Student: The target is the sulfur reduction protein DsrE from Thermoplasmatales.

Target sequence: MKVVIQVSEKEKIPMGNIVGTHIAVLKDVETVEVVFLESAIIATTHEDMIKPLLEDKKIIVMACRTSMEMNNIKETDLVKGVSATPMGGFIEIVRRQQEGWYYIHV

Starting antibody Fv: VH: EVQLVESGGGLVQPGGSLRLSCAASGFNVGLYQMHWVRQAPGKGLEWVGALYGIDKAYYNSNLKSRFTISRDTSKNTVYLQMNSLRAEDTAVYYCARINTDQPGNSLGYWGQGTLVTVSS VL: DIQMTQSPSSLSASVGDRVTITCRASESISHNLSWYQQKPGKAPKLLIYNADYLESGVPSRFSGSGSGTDFTLTISSLQPEDFATYYCKQHAGDVWTFGQGTKVEIK

Tutor: The structures and the direction of each binding change are computed, and no measurement has confirmed them.

Student: Numbering each chain sequentially, the first step changes VH I to P at position 54 and VL N to L at position 32. I54 has no steady target contact, and N32 grazes the target's E75 and T76. What happens?

Tutor: The pair is expected to help greatly and becomes the baseline. L32 packs against E75 and T76, plausibly covering their nonpolar parts, while P54 still has no steady contact. VH Y58 gains a hydrogen bond to target E69, VH P103 replaces G104 in bonding to target S83, and VL H31 loses its packing on target K80. Neither mutation can take the credit alone.

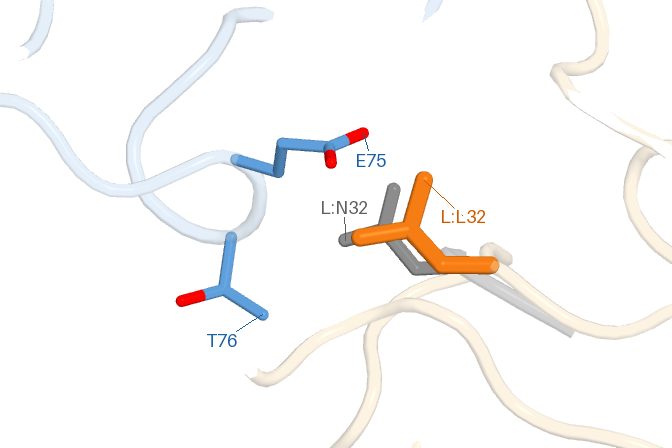
VL N to L at position 32 beside target E75 and T76, with the old side chain gray, the new one orange and target residues blue. Throughout, dashed lines are the polar contacts of just the one model drawn; a bond that most other predictions lack is treated as absent in the text.

Student: What about VH G to A at position 30 with VL S to P at position 28? The old residues just brush target M87 and T76, respectively.

Tutor: They are expected to make no real difference, so the baseline stays. Both new residues keep the same faint contacts, suggesting that these positions are peripheral.

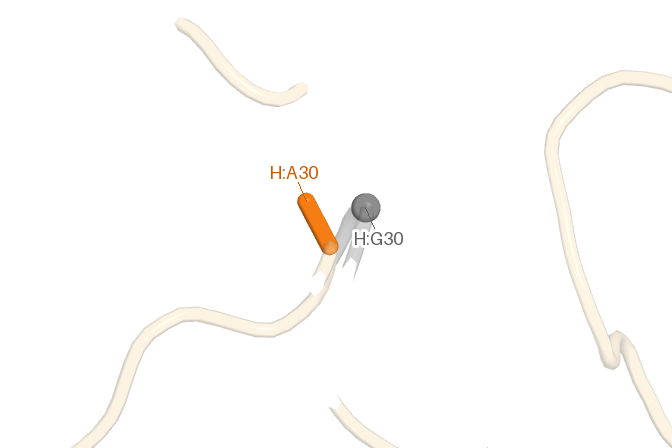
VH G to A at position 30, with no target residue close enough to draw.

Student: VH Y52, in CDR-H2, packs against target R65. What does Y to D at position 52 do?

Tutor: That is expected to hurt, and it is dropped. D52 only skims target R65, P86 and M87. VH Q33 stops packing on P86, and the new bonds from Y58 and P103 disappear. A short carboxylate probably cannot replace the broad surface that a ring offers arginine.

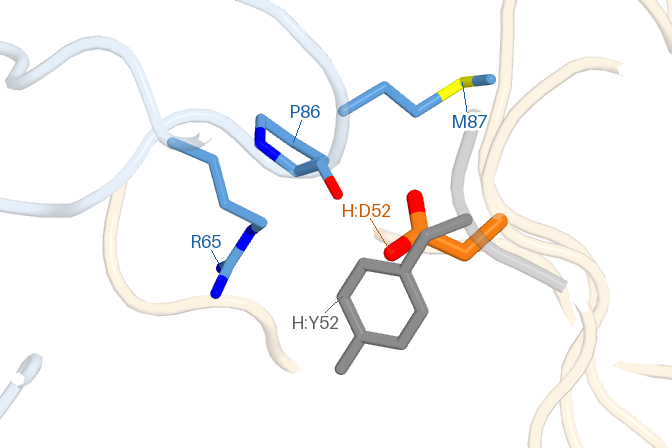
VH Y to D at position 52, with target R65, P86 and M87.

Student: And VH Y to D at position 32, in CDR-H1? This tyrosine lies against target R95.

Tutor: Here the mutation is expected to help, and it joins the baseline. D32 forms a salt bridge with R95. VH N28 gains a hydrogen bond to target Q98 and VH D101 a salt bridge with target R96, although the Y58 and P103 bonds go and VH R97 now sits near the like-charged R95. Negative charge seems to suit this pair of target arginines.

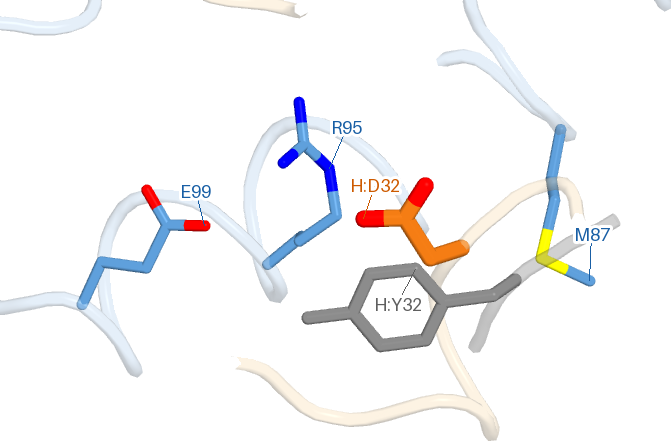
VH Y to D at position 32, with target M87, R95 and E99.

Student: On this baseline, VH Y52 still rests on target R65. How does Y to D at position 52 fare now?

Tutor: It is expected to hurt badly and is not kept. D52 does form a salt bridge with R65, and VH P103 packs on target I60. Apparently the charge pair is worth less here than the ring's packing.

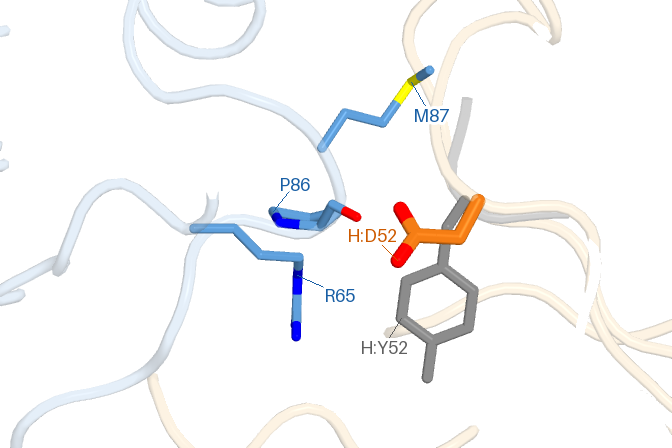
VH Y to D at position 52, near target R65, P86 and M87.

Student: Next come VH N to Q at position 28 and VL I to N at position 29. N28 hydrogen-bonds to target Q98, and I29 hardly reaches target T76.

Tutor: Together they are expected to hurt, so both are left out. Q28 keeps the bond and N29 the faint touch, so the contacts don't explain the loss. Removing a hydrophobic residue might unsettle CDR-L1.

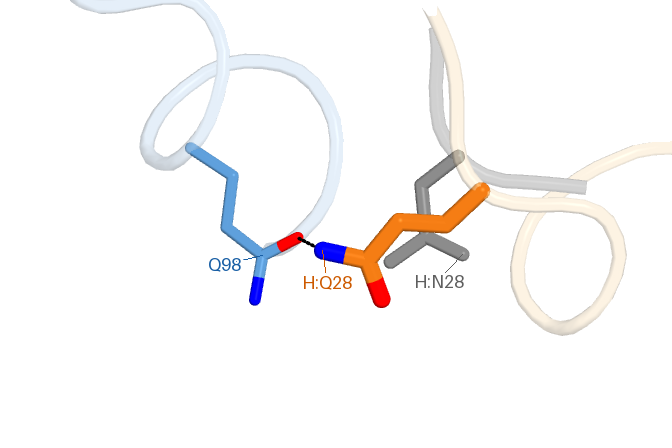
VH N to Q at position 28, with target Q98.

Student: Suppose VH goes from G to V at position 53 and VL from D to W at position 52. G53 grazes target M87, and D52 has a salt bridge with target K80.

Tutor: This step is expected to hurt severely and is discarded. The complex cannot be modelled reliably, so there are no new contacts to read. Valine may crowd the loop, and tryptophan cannot balance the charge of K80, but either could be responsible.

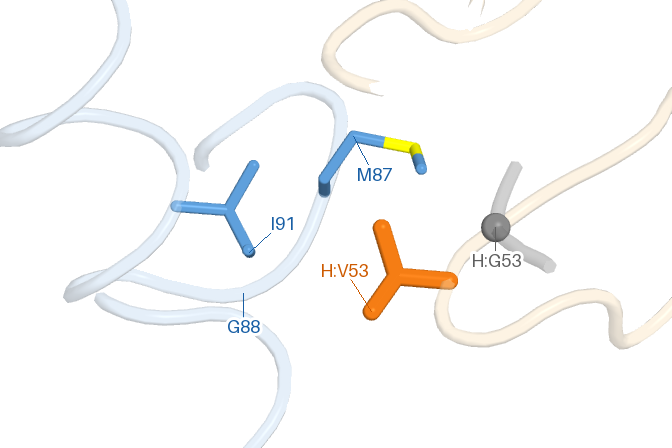
VH G to V at position 53, with target M87, G88 and I91.

Student: What of VH Y to V at position 52 with VL D to S at position 52? These residues supply the packing on target R65 and the bridge to target K80.

Tutor: The baseline holds, because the pair is expected to hurt. V52 merely brushes target P86 and M87, and S52 scarcely meets K80. VH P54 packs on target I91, but VH D101 loses its bridge to target R96. The smaller side chains give up both original interactions, which likely contributes.

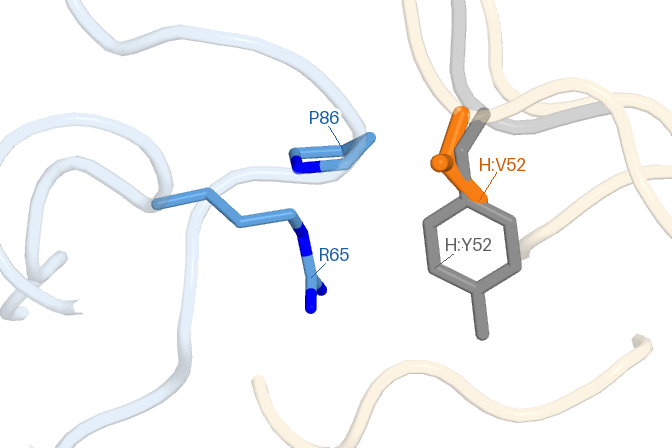
VH Y to V at position 52, with target R65 and P86.

Student: Now VH Y to D at position 52 comes with VL Y to R at position 53. The tyrosines lie against target R65 and K80, respectively.

Tutor: That combination is expected to hurt a great deal and is set aside. D52 packs on target M87, and R53 finds no steady contact, perhaps repelled by K80. VH P103 gains packing on target I60, but the links from VH N28 and D101 vanish. Since the VH mutation is already costly alone, the share of R53 is unclear.

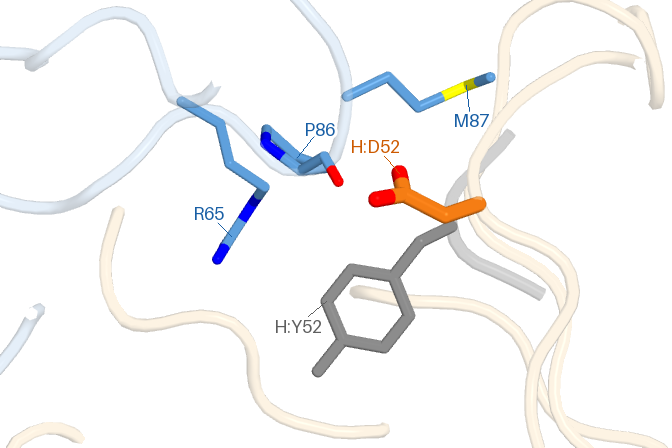
VH Y to D at position 52, alongside target R65, P86 and M87.

Student: Two VH mutations follow, Q to V at position 33 and R to Q at position 97. Q33 packs on target P86 and hydrogen-bonds to its backbone, while R97 sits near the like-charged target R95.

Tutor: They are expected to hurt and are not carried forward. V33 packs on P86 and M87, Q97 has no steady contact, and VH D32 adds packing on R95. Valine cannot make the hydrogen bond, which may outweigh any relief from repulsion. R97 could also be supporting its own loop.

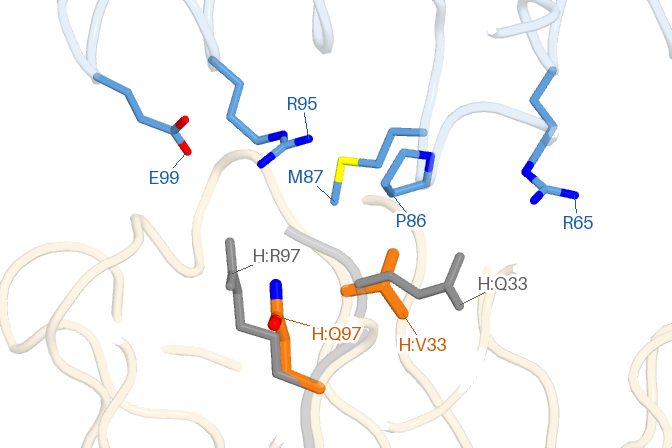
VH Q to V at position 33 and R to Q at position 97, with target R65, P86, M87, R95 and E99.

Student: How about Y to W at position 52 and P to D at position 103, both in VH? Y52 packs on target R65, and P103 on target G81.

Tutor: This pair is expected to hurt, leaving the baseline unchanged. W52 preserves the packing on R65, but D103 only grazes target S83, and VH G104 and N105 lose their hydrogen bonds to target S83 and A84. The proline may hold CDR-H3 in shape, though the tryptophan's own effect is not isolated.

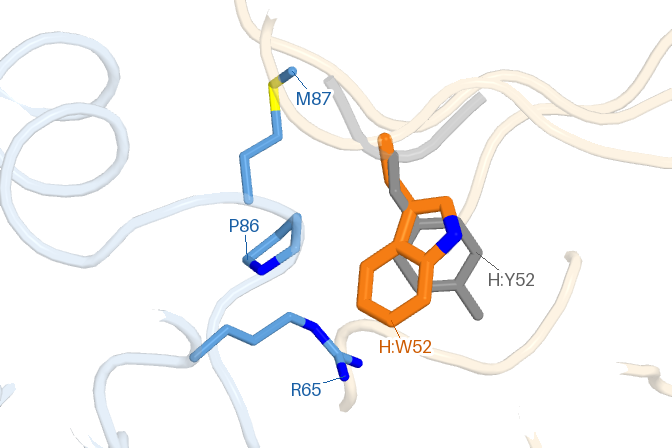
VH Y to W at position 52, with target R65, P86 and M87.

Student: In CDR-L3, VL changes from H to N at position 91 and from A to G at position 92. The old residues lightly touch target E75 and T76, respectively.

Tutor: These are expected to help, and both enter the baseline. N91 and G92 make the same light contacts, which leaves the gain unexplained. Smaller residues might let the loop settle more comfortably.

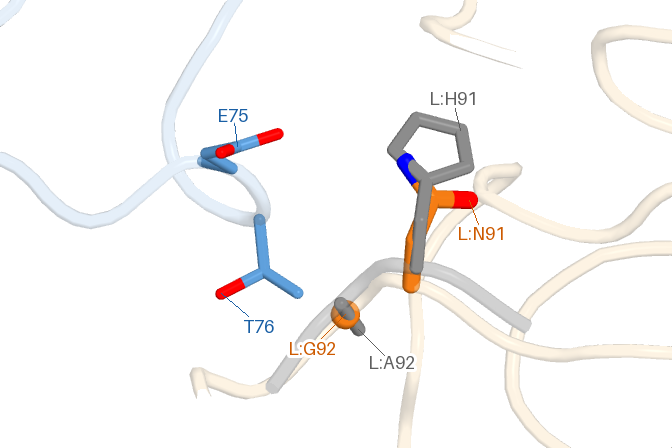
VL H to N at position 91 and A to G at position 92, with target E75 and T76.

Student: With that loop changed, what does VH Y to D at position 52 do? The ring is still against target R65.

Tutor: Again it is expected to hurt badly, so tyrosine stays. D52 bridges to R65, but VH I98 loses its packing on target P86. Bridge or no bridge, aspartate does worse on each baseline, which points to the ring's value.

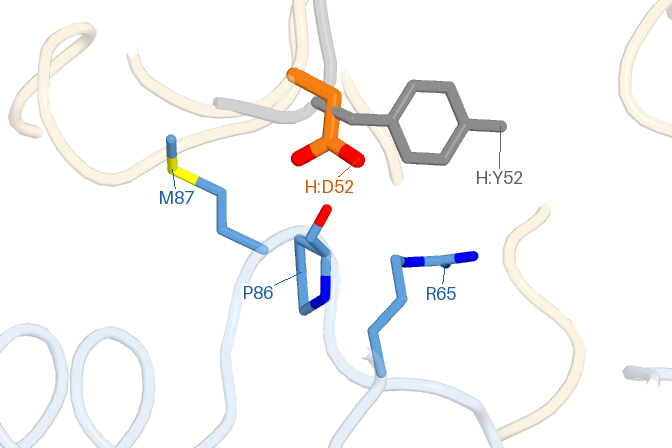
VH Y to D at position 52, shown with target R65, P86 and M87.

Student: VL N91 only brushes target E75. What about N to K at position 91?

Tutor: Lysine is expected to hurt and is not adopted. It forms a salt bridge with E75, so the contacts alone don't account for the result. A long, charged side chain may fit poorly here or be costly to strip of water.

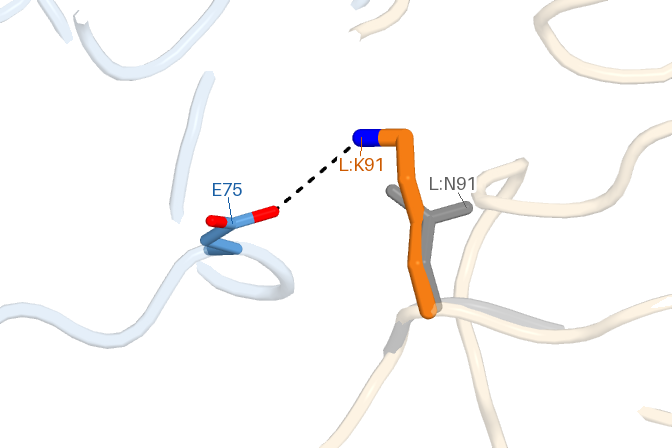
VL N to K at position 91, with target E75.

Student: Consider VH D to E at position 101 with VL S to D at position 30. D101 bridges to target R96, and S30 packs on target T76.

Tutor: The two are expected to hurt, and neither is kept. Both interactions survive, but E101 also comes near the like-charged target E99. That repulsion could contribute, as could placing D30 by the acidic stretch around T76.

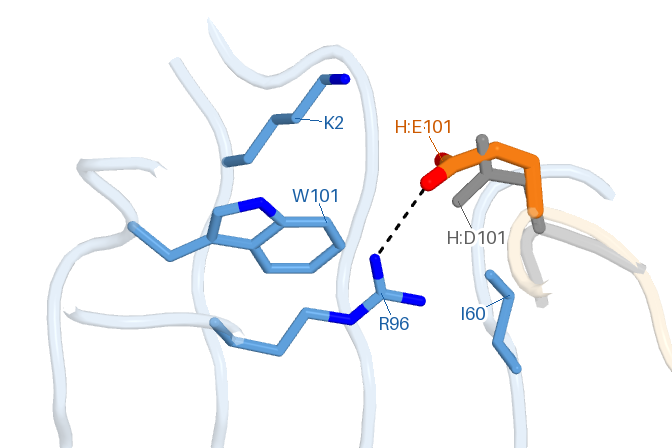
VH D to E at position 101, with target K2, I60, R96 and W101.

Student: And VH N to E at position 105 with VL S to Y at position 30? N105 hydrogen-bonds to the backbone of target A84, and S30 rests on target T76.

Tutor: They are expected to hurt heavily and are dropped. No trustworthy binding arrangement emerges. Glutamate lacks asparagine's hydrogen bond donor, and tyrosine may be too bulky beside T76, but both explanations are guesses.

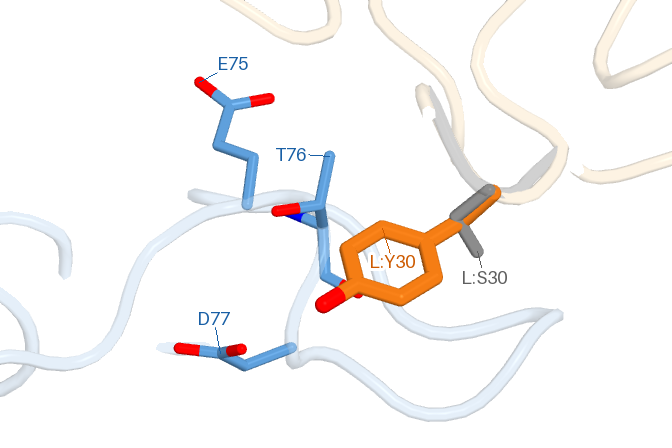
VL S to Y at position 30, laid onto the earlier design's pose, with target E75, T76 and D77.

Student: What does VH D to P at position 101 do by itself? The aspartate pairs with target R96.

Tutor: It is expected to hurt, so aspartate remains. P101 packs on target I60, R96 and W101, and VL N91 gains a hydrogen bond to target E75. However, the salt bridge goes, along with hydrogen bonds from VH T100 to target R95 and R96 and from VH N28 to target Q98. The added packing seems a poor trade for that polar network.

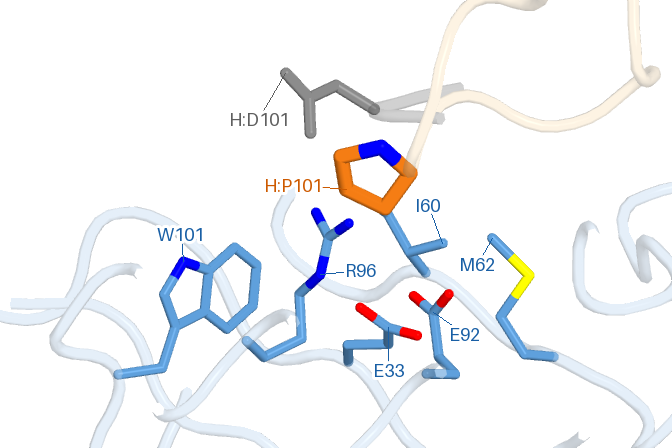
VH D to P at position 101, with target E33, I60, M62, E92, R96 and W101.

Student: Which design comes out best overall?

Tutor: It carries VH D32 and P54 with VL L32, N91 and G92. It is predicted to bind far better than the start, with a confidently modelled interface.

Final sequence: VH: EVQLVESGGGLVQPGGSLRLSCAASGFNVGLDQMHWVRQAPGKGLEWVGALYGPDKAYYNSNLKSRFTISRDTSKNTVYLQMNSLRAEDTAVYYCARINTDQPGNSLGYWGQGTLVTVSS VL: DIQMTQSPSSLSASVGDRVTITCRASESISHLLSWYQQKPGKAPKLLIYNADYLESGVPSRFSGSGSGTDFTLTISSLQPEDFATYYCKQNGGDVWTFGQGTKVEIK

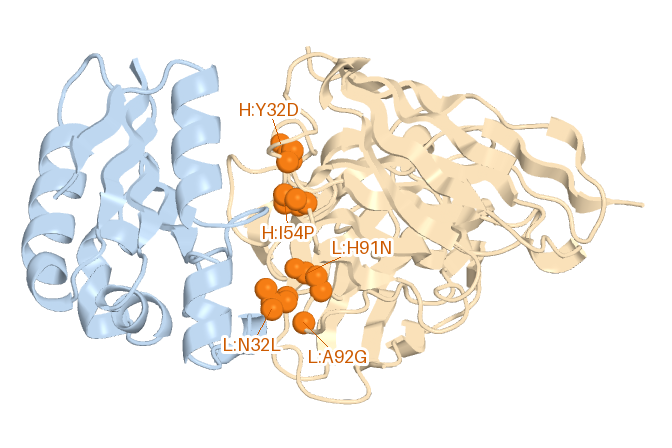
The whole final complex, with the target pale blue, the binder pale orange and side chains that differ from the start as orange spheres.

Student: So what does this target want from a binder?

Tutor: The predictions favor aspartates at VH 32 and 101 facing target R95 and R96, supported by hydrogen bonds from VH T100 and N28, with VH L31 packing on target I91, V94 and R95. At target R65 they favor the tyrosine ring of VH 52, while VH K56 pairs with target E69.

Along the target loop from G81 to P86, they favor keeping the hydrogen bonds of VH Q33, G104 and N105 and the packing of I98 and P103. Target K80 is met by the charge of VL D52 and the rings of H31 and Y53. Near target E75 and T76, the favored design has leucine at VL 32 and compact residues at VL 30, 91 and 92, though that evidence comes mostly from paired mutations.

The clearest things to avoid are aspartate at VH 52, lysine at VL 91 and proline at VH 101. A new salt bridge or extra packing does not by itself improve predicted binding, so weigh it against what the old residue provides.